# A helical minibinder against a polymerase nucleotidyl transferase domain-containing protein

The target, a polymerase nucleotidyl transferase domain-containing protein: MVQLHKLLGNKKNLHLLTFFLDNPSQEFTYTETQKQTKLSKATLTKWLSFLTKEDLLTLKLIGRNKLYQLQKDSTIVKQLKILISLQKLTFLREIATKHQVEIYLYGSTARGEDNEKSDIDILIIGAITREKIFSLIEKQTKTLKRPIQFQIFTSIEWTKCATADRAFYERVEKDKIKLQ

The starting binder: SRLEREVRRLRRYFEKHGLFHYVNRLELYVKLTEKLKNGGLSEKEQRMFERTRRELNDAVRKFAREVRAAQ

The two are predicted to dock like this:
């Protein structure tokens, strides 16, 4: 059983873990991982072994090469991906407060099932235009590797969605996360 | 223009029937189409455009008869 303080209590392990969380569909050799993370050999060996033993990484042997990849099916991994996504989206909390709208993350990113090619799905409930949102987020989205897809509803429109477009409404309501 | 008429027809249909997430997709599609004409799209914007086009095409297939009748 992994203890939380061991998983989250070391900056170099968190750096290594975050590298894999940001590259969920990619496999890396030991050497590639070292080059990308710039961790010492001793540190890298220790924490790759730990993360693999805890089933947060998969290890595949092809010839003499070890290939490491994020264990995307792990529930712990999915929660860690959600946490990282929420951290990257904190700028939306300020927008929600300042413009008096509700902002939610939904879709694969809200489930921790996103990859490098997934859009980030955002629901906004309130009186704001798409043009205004684009202008407010333009600088912040440059640091994101994936585009944000906005769905903008008034409160009345969202209420009507519950019957007029039930499949979409239920899918969003099931996994949405309020950004506050 | 022809494009403008198509966009207005789809918007009216979606609004009339409470399909507001498709209205959101149409607004995005129009914005990205205009940006494409005026200077092109970034790689992120191109992926967004392609996803938006795909979702609108799926919506047209799903509502084909009803959308055509709304003319």
């Amino acid at each position: 059983m992994v203890q939380l303080h061991k998983l989250l209590g070391n900056k170099k392990n968190l750096h290594l873990l975050t590298f894999f969380l940001d590259n969920p569909s990619q496999e890396f050799t030991y050497t590639e991982t070292q080059k990308q993370t710039k961790l010492s050999k001793a540190t890298l060996t220790k924490w790759l072994s730990f993360l693999t033993k805890e089933d947060l990484l998969t290890l595949k042997l092809i010839g003499r090469n070890k290939l490491y990849q994020l264990q995307k099916d792990s529930t712990i991994v999915k929660q860690l991906k959600i946490l990282i996504s929420l951290q990257k989206l904190t700028f939306l909390r300020e927008i929600a407060t300042k413009h008096q709208v509700e902002i939610y993350l939904y879709g694969s990113t809200a489930r921790g099932e996103d990859n490098e090619k997934s859009d980030i799905d955002i629901l906004i409930i309130g009186a704001i235009t798409r043009e205004k949102i684009f202008s407010l987020i333009e600088k912040q989205t440059k640091t994101l590797k994936r585009p944000i897809q906005f769905q903008i509803f008034t409160s009345i429109e969202w209420t009507k969605c519950a019957t007029a477009d039930r499949a979409f409404y239920e899918r969003v309501e099931k996994d949405k996360i309020k950004l506050q | 223009s022809r494009l403008e008429r198509e966009v207005r027809r789809l918007r009216r249909y979606f609004e009339k029937h409470g399909l507001f997430h498709y209205v959101n997709r149409l607004e995005l599609y129009v914005k990205l189409t205009e940006k494409l004409k005026n200077g092109g799209l970034s790689e992120k914007e191109q992926r967004m455009f392609e996803r938006t086009r795909r979702e609108l095409n799926d919506a047209v297939r799903k509502f084909a008869r009803e959308v055509r009748a709304a003319q």

The binder's second helix lay against a target strand spanning Ile148 to Phe153 and the helices beside it, which carry Arg130, Phe134 and Glu157. Its third helix faced the target loops around Asp119 and Pro147. Residues numbered above 100 here are all the target's; the rest are the binder's.

Every structure and outcome was computed, and none was measured in an assay. Each step was compared with the parent sequence, the best design up to that point.

## The binder's second helix

The first step put arginine in place of Phe20 and isoleucine in place of His21. Phe20 had rested on the target's Phe153, Glu157 and Lys160, while His21 hydrogen-bonded to Gln151 and Asp165 and touched Phe168. This binder was predicted to engage the target less tightly than the parent sequence. It had no reliable placement, and either lost ring could have been responsible.

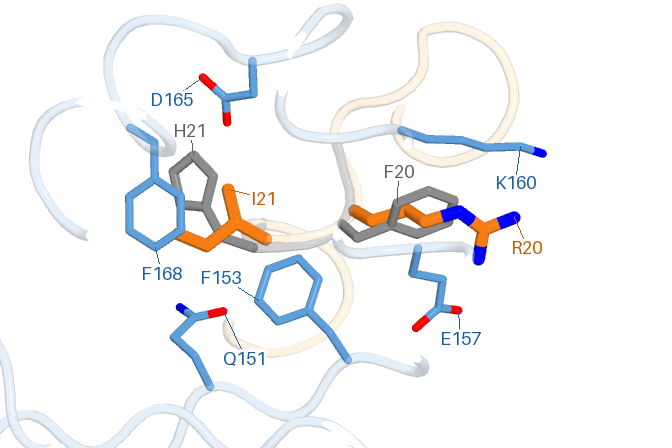
Arginine at 20 and isoleucine at 21, overlaid on the parent pose near Phe153, Asp165 and Phe168, with old side chains gray, new ones orange and target residues blue. Throughout, dashed lines are the polar contacts of just the one model drawn; some don't hold up in repeat predictions, and the text doesn't count them.

Next came histidine in place of Phe20, on that same patch, and arginine in place of Glu27, which had a salt bridge to the target's Arg130. For predicted binding, the pair was detrimental. The pose was uncertain. Histidine is more polar than phenylalanine, and the new arginine may have repelled Arg130.

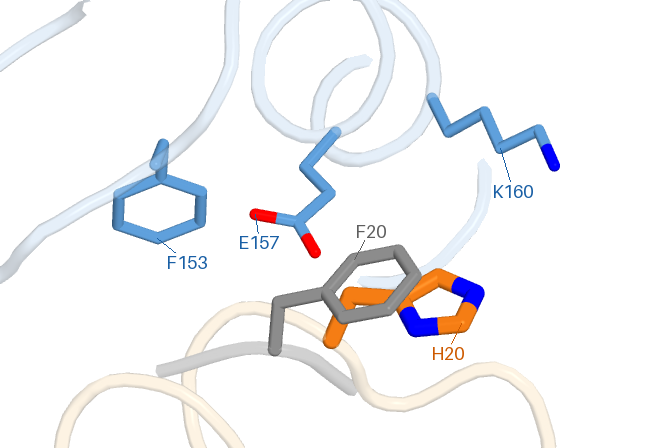
Histidine at 20, overlaid on the parent pose beside Phe153, Glu157 and Lys160.

Arg25 hydrogen-bonded to the target's Gln149. When glutamine was introduced in its place, modelled binding improved greatly, and this became the parent sequence. Gln25 bonded to Gln151 instead, and the binder's Arg47 moved from the backbone of Lys145 to that of Glu116 and Lys117. A shorter, neutral side chain may have let the binder settle better against the strand.

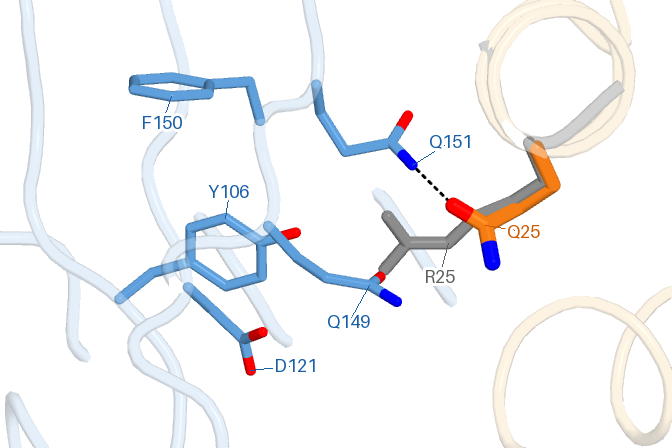
Glutamine in place of Arg25, with the target's Gln149, Phe150 and Gln151.

## Around Pro147 and Phe134

The following step tried tyrosine in place of Lys44 and phenylalanine in place of Met48. Both old residues touched the target's Pro147, and Lys44 also met Arg146 and bonded to the backbone of Thr141 and Leu144. The computed result was a large loss of binding. No dependable complex emerged, perhaps because rigid rings fitted poorly where flexible chains had been.

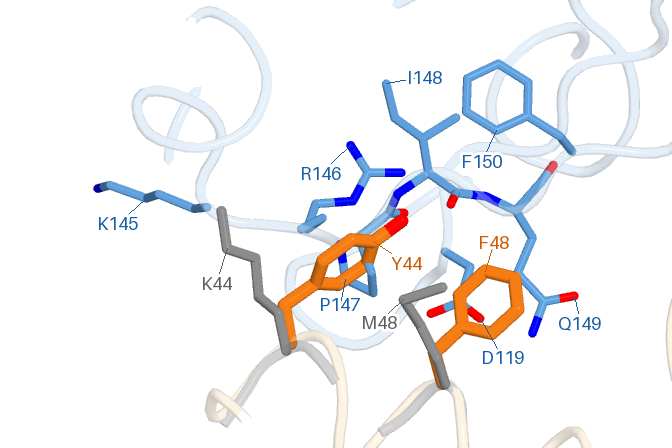
Tyrosine at 44 and phenylalanine at 48, overlaid on the parent pose near Arg146, Pro147 and Gln149.

Leu28 and Lys31 both leaned on the target's Phe134. With glutamine in place of Leu28 and leucine in place of Lys31, predicted affinity rose, and both mutations were carried forward. Gln28 hydrogen-bonded to Arg130 and Gln149, Leu31 covered Arg130, Glu131 and Phe134, and Met48 also reached Phe134, though His21 lost its bond to Asp165 and Gln25 its bond to Gln151. The pair plausibly matched the surface better, with an amide among polar groups and a hydrocarbon against the ring.

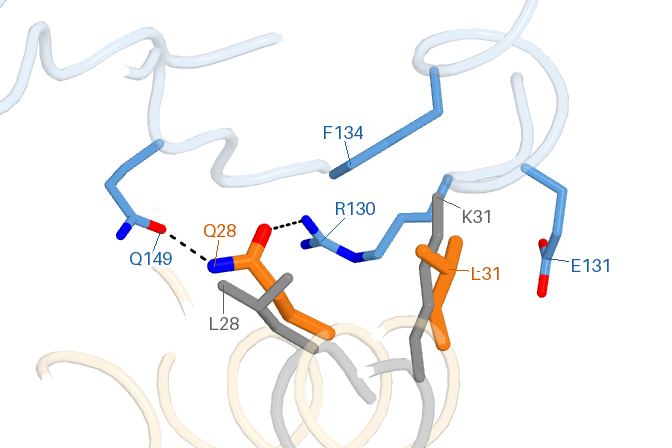
Glutamine at 28 and leucine at 31, with the target's Arg130, Glu131, Phe134 and Gln149.

## The acidic loop and the neighbouring strand

Lysine in place of Arg47 was then combined with leucine in place of Arg51. Both arginines formed salt bridges to the target's Asp119; Arg47 also held the backbone of Glu116 and Lys117, and Arg51 paired with Asp121. The variant was predicted to bind far less tightly than the parent sequence. Lys47 found no lasting partner and Leu51 only grazed Asp119 and Gln149, so the acidic patch had probably lost its counter-charges.

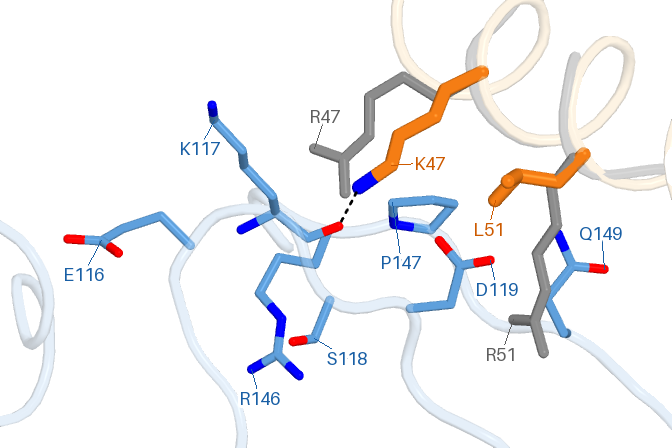
Lysine at 47 and leucine at 51, with the target's Glu116, Lys117, Asp119 and Gln149.

Asn24 hydrogen-bonded to the target's Arg130 and the backbone of Ile152, and nestled against Gln151 and Ile152. Histidine in its place was strongly detrimental to computed binding. The binder could not be placed with confidence, suggesting that a ring could not reproduce the amide's close fit.

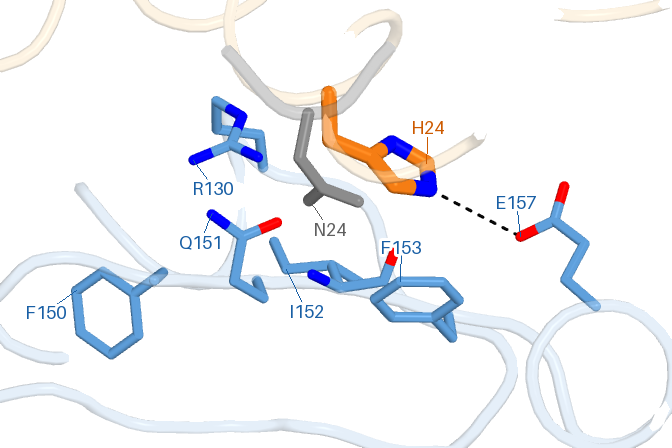
Histidine in place of Asn24, with the target's Arg130, Gln151 and Ile152.

Arg47, which lay on Pro147 besides gripping the Glu116 to Asp119 loop, was next mutated alone. When tyrosine took its place, predicted binding weakened sharply. Tyr47 merely brushed Lys117 and Asp119, and Arg51 came away from Gln149. A neutral phenol presumably could not supply arginine's charge and spread of hydrogen-bond donors.

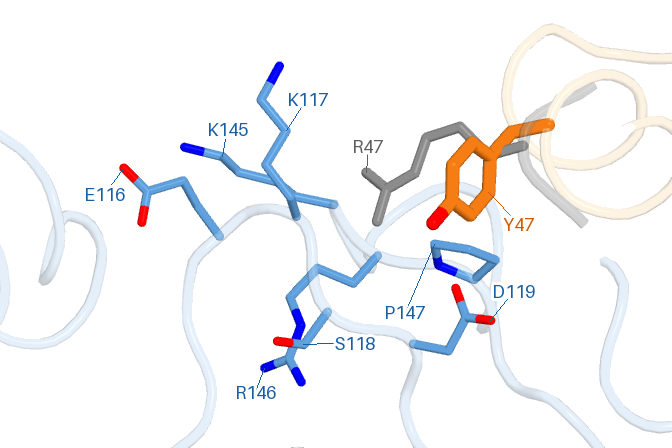
Tyrosine in place of Arg47, with the target's Lys117, Asp119 and Pro147.

Another step placed tryptophan in place of Asn24, between the target's Arg130 and Ile152. The modelled result was a large loss of binding. The pose was again unreliable, and the indole was probably too bulky for this polar niche.

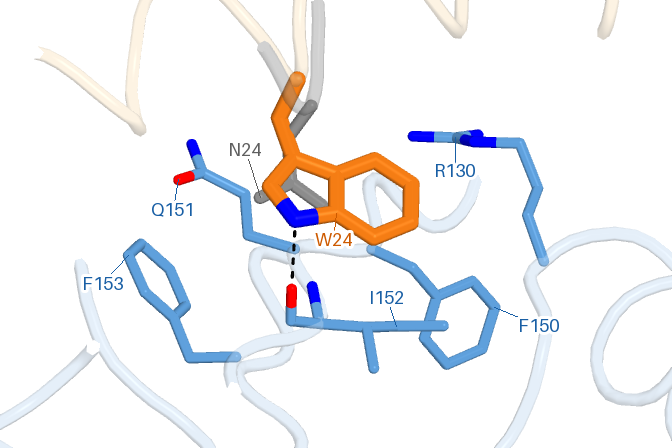
Tryptophan in place of Asn24, with the target's Arg130, Gln151 and Ile152.

Tryptophan in place of Tyr22, which scarcely reached the target's Asp165, came with lysine in place of Arg51, the partner of Asp119 and Asp121. Predicted affinity fell. Trp22 made no persistent contact, Lys51 bridged only to Asp119, and Arg47 lost its own bridge to that residue. Lysine may have spanned the aspartates less well, though the tryptophan could also have contributed.

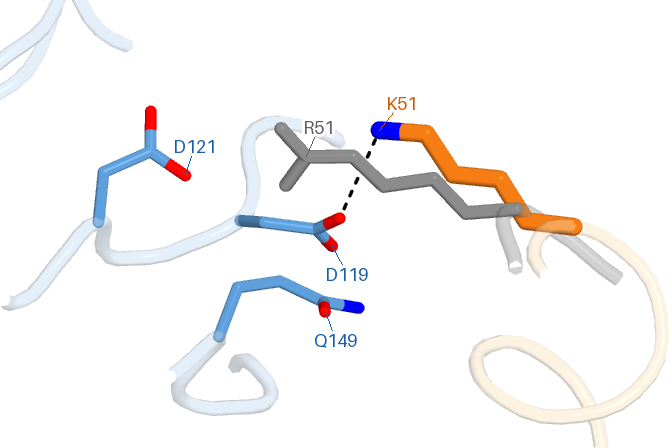
Lysine in place of Arg51, with the target's Asp119, Asp121 and Gln149.

With serine in place of Asn24, the link between the target's Arg130 and Ile152, the binder was expected to engage less tightly than the parent sequence. Serine kept the hydrogen bonds but no longer packed against Ile152, and contacts gained by His21, Leu32 and Met48 did not compensate. Together with the ring substitutions, this suggested a site that needed to be filled, but only by something compact.

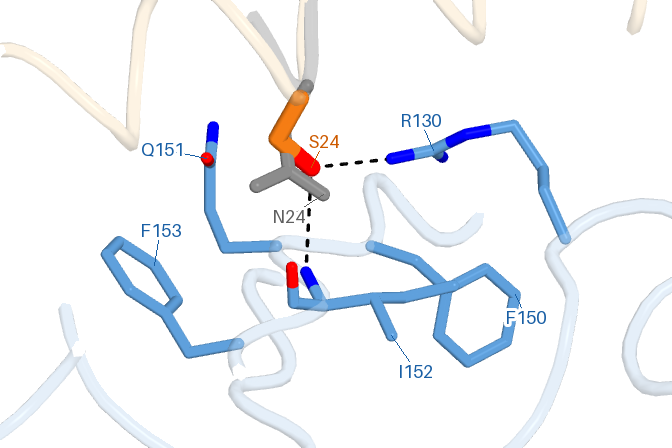
Serine in place of Asn24, with the target's Arg130, Gln151 and Ile152.

Alanine in place of Arg51 changed only the residue that bridged to Asp119 and Asp121 and lay on Gln149. The mutation was detrimental to predicted binding. Ala51 hardly reached the target, so the missing salt bridges and packing were the likely cost.

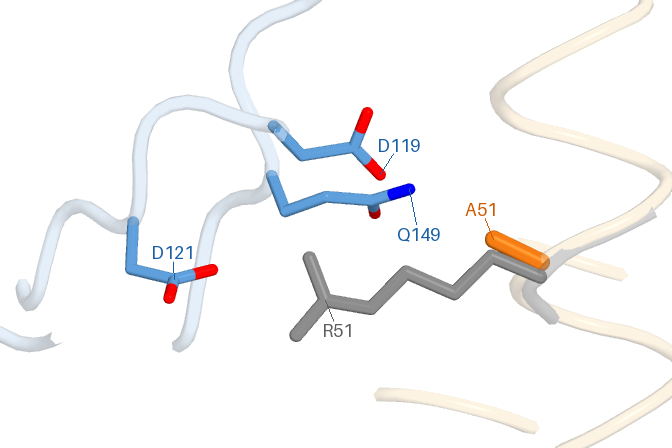
Alanine in place of Arg51, with the target's Asp119, Asp121 and Gln149.

## The margins of the site

Asparagine in place of Gln25, by now only skimming the target's Gln151, was paired with arginine in place of Lys44, which bonded to the backbone of Thr141 and Leu144. Computed binding was left essentially unchanged, and the parent sequence was retained. Asn25 bonded to Gln151 and Arg44 spread over Thr141, Lys142, Arg146 and Pro147, but Arg47 lost its bridge to Asp119. Gains and losses may have cancelled.

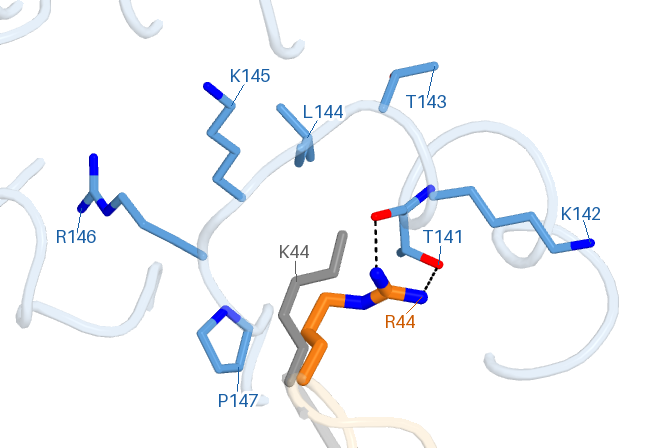
Arginine in place of Lys44, with the target's Thr141, Lys142, Arg146 and Pro147.

Leu19, in the loop before the binder's second helix, rested on the target's Asp165. With alanine in its place, the prediction was a loss of binding. Ala19 had no stable contact. Leucine may have covered the edge of the site or supported the binder's own loop.

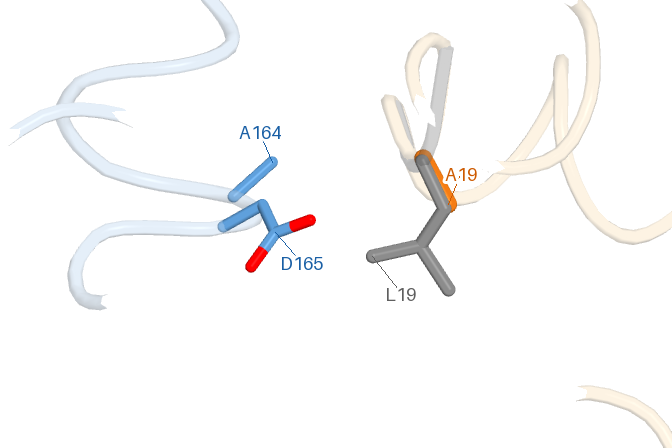
Alanine in place of Leu19, with the target's Ala164 and Asp165.

The binder was then given glutamate in place of Lys44, which held the Thr141 and Leu144 backbone, and alanine in place of Thr52, which only just met Gln149. Its predicted affinity rose, and this became the parent sequence. Glu44 lay against Thr141, Lys145 and Arg146 without the old backbone bonds, while Ala52 made no regular contact. Elsewhere His21 regained Asp165, Glu27 bridged to Arg130 and Leu32 met Phe134, although Leu19 left Asp165 and Gln28 lost its bond to Gln149. A negative charge may have suited this basic loop, but neither mutation was tested alone.

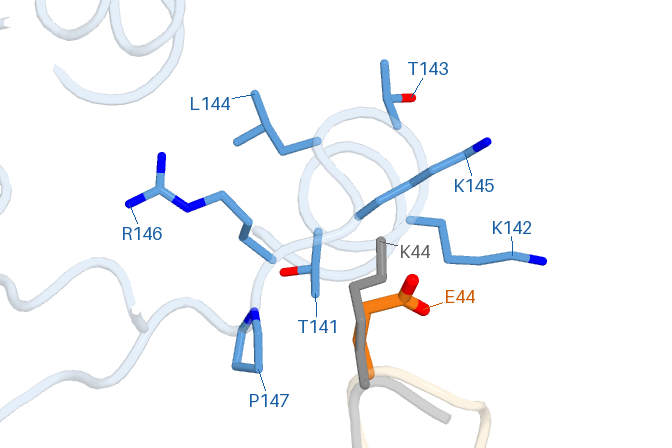
Glutamate in place of Lys44, with the target's Thr141, Lys145 and Arg146.

## The helices facing Arg130, Asp119 and Phe153

Proline in place of Glu27, the partner of the target's Arg130, was tried with lysine in place of Arg47, which bound Asp119 and the backbone of Lys117 and Lys145. This binder was modelled as engaging far less tightly than the parent sequence. Its position was unresolved. Proline could have distorted the helix, and lysine offers fewer hydrogen-bond donors than arginine.

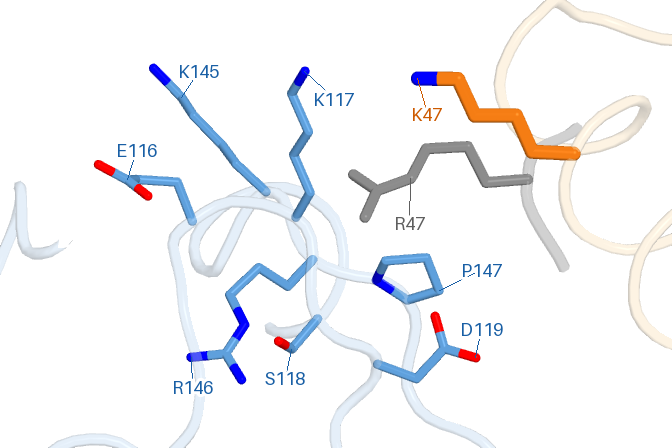
Lysine in place of Arg47, with the target's Lys117, Asp119 and Lys145.

Asn24 still bonded to Arg130 and the backbone of Ile152. Proline in its place was severely detrimental to predicted binding. No trustworthy pose was found, consistent with losing the side-chain amide and straining the helix.

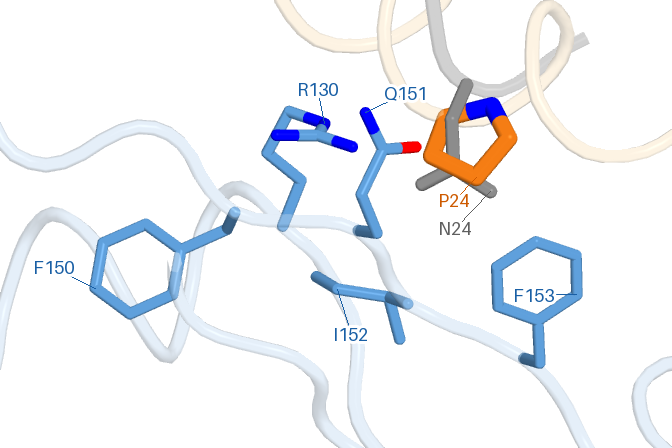
Proline in place of Asn24, with the target's Arg130, Gln151 and Ile152.

Leucine in place of Phe20, which sat on Phe153, Glu157 and Lys160, was combined with alanine in place of Glu27, which paired with Arg130. Computed binding weakened greatly. The complex was poorly defined, and the lost ring, the lost salt bridge or both could explain it.

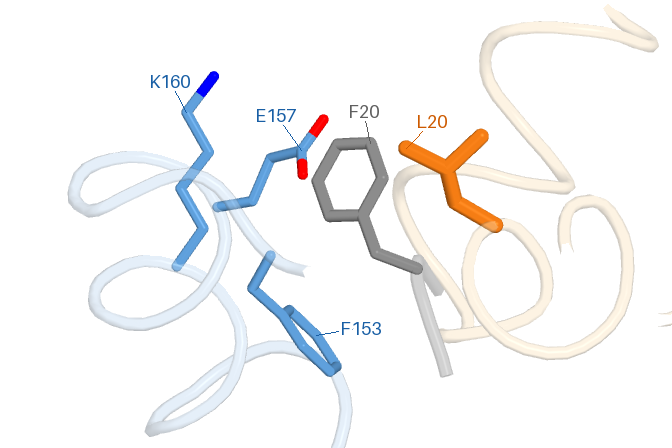
Leucine at 20, overlaid on the parent pose beside Phe153, Glu157 and Lys160.

## What the target wants from a binder

The best design carried Gln25, Gln28, Leu31, Glu44 and Ala52. Its interface was confidently modelled, and it was predicted to bind far better than the starting binder.

Its sequence: SRLEREVRRLRRYFEKHGLFHYVNQLEQYVLLTEKLKNGGLSEEEQRMFERARRELNDAVRKFAREVRAAQ

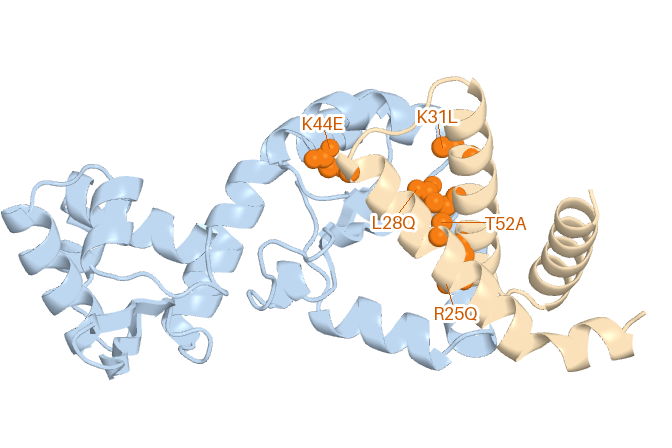
The whole final complex, with the target pale blue, the binder pale orange and side chains that differ from the start as orange spheres.

The predictions favored a compact amide at binder position 24, bonding to the target's Arg130 and Ile152 backbone, and arginines at 47 and 51 facing Asp119 and Asp121. They also favored glutamine over arginine at 25, and leucine over alanine at 19. Single mutations supported each of these preferences.

The best model covered the target's Phe134 with Leu31, Leu32 and Met48, while Lys35 paired with Glu138 and Glu44 sat by the basic Lys145 and Arg146. Glu27 and Gln28 met Arg130, Phe20 lay on Phe153, and His21 reached Asp165 and Phe168. These choices were less certain, having been changed only in pairs or not at all.

On this evidence, the predictions favored avoiding rings, proline or serine at 24, proline within the second helix generally, aromatics at 44 and 48 together, and any replacement of Phe20, Glu27 or the arginines facing the acidic loop.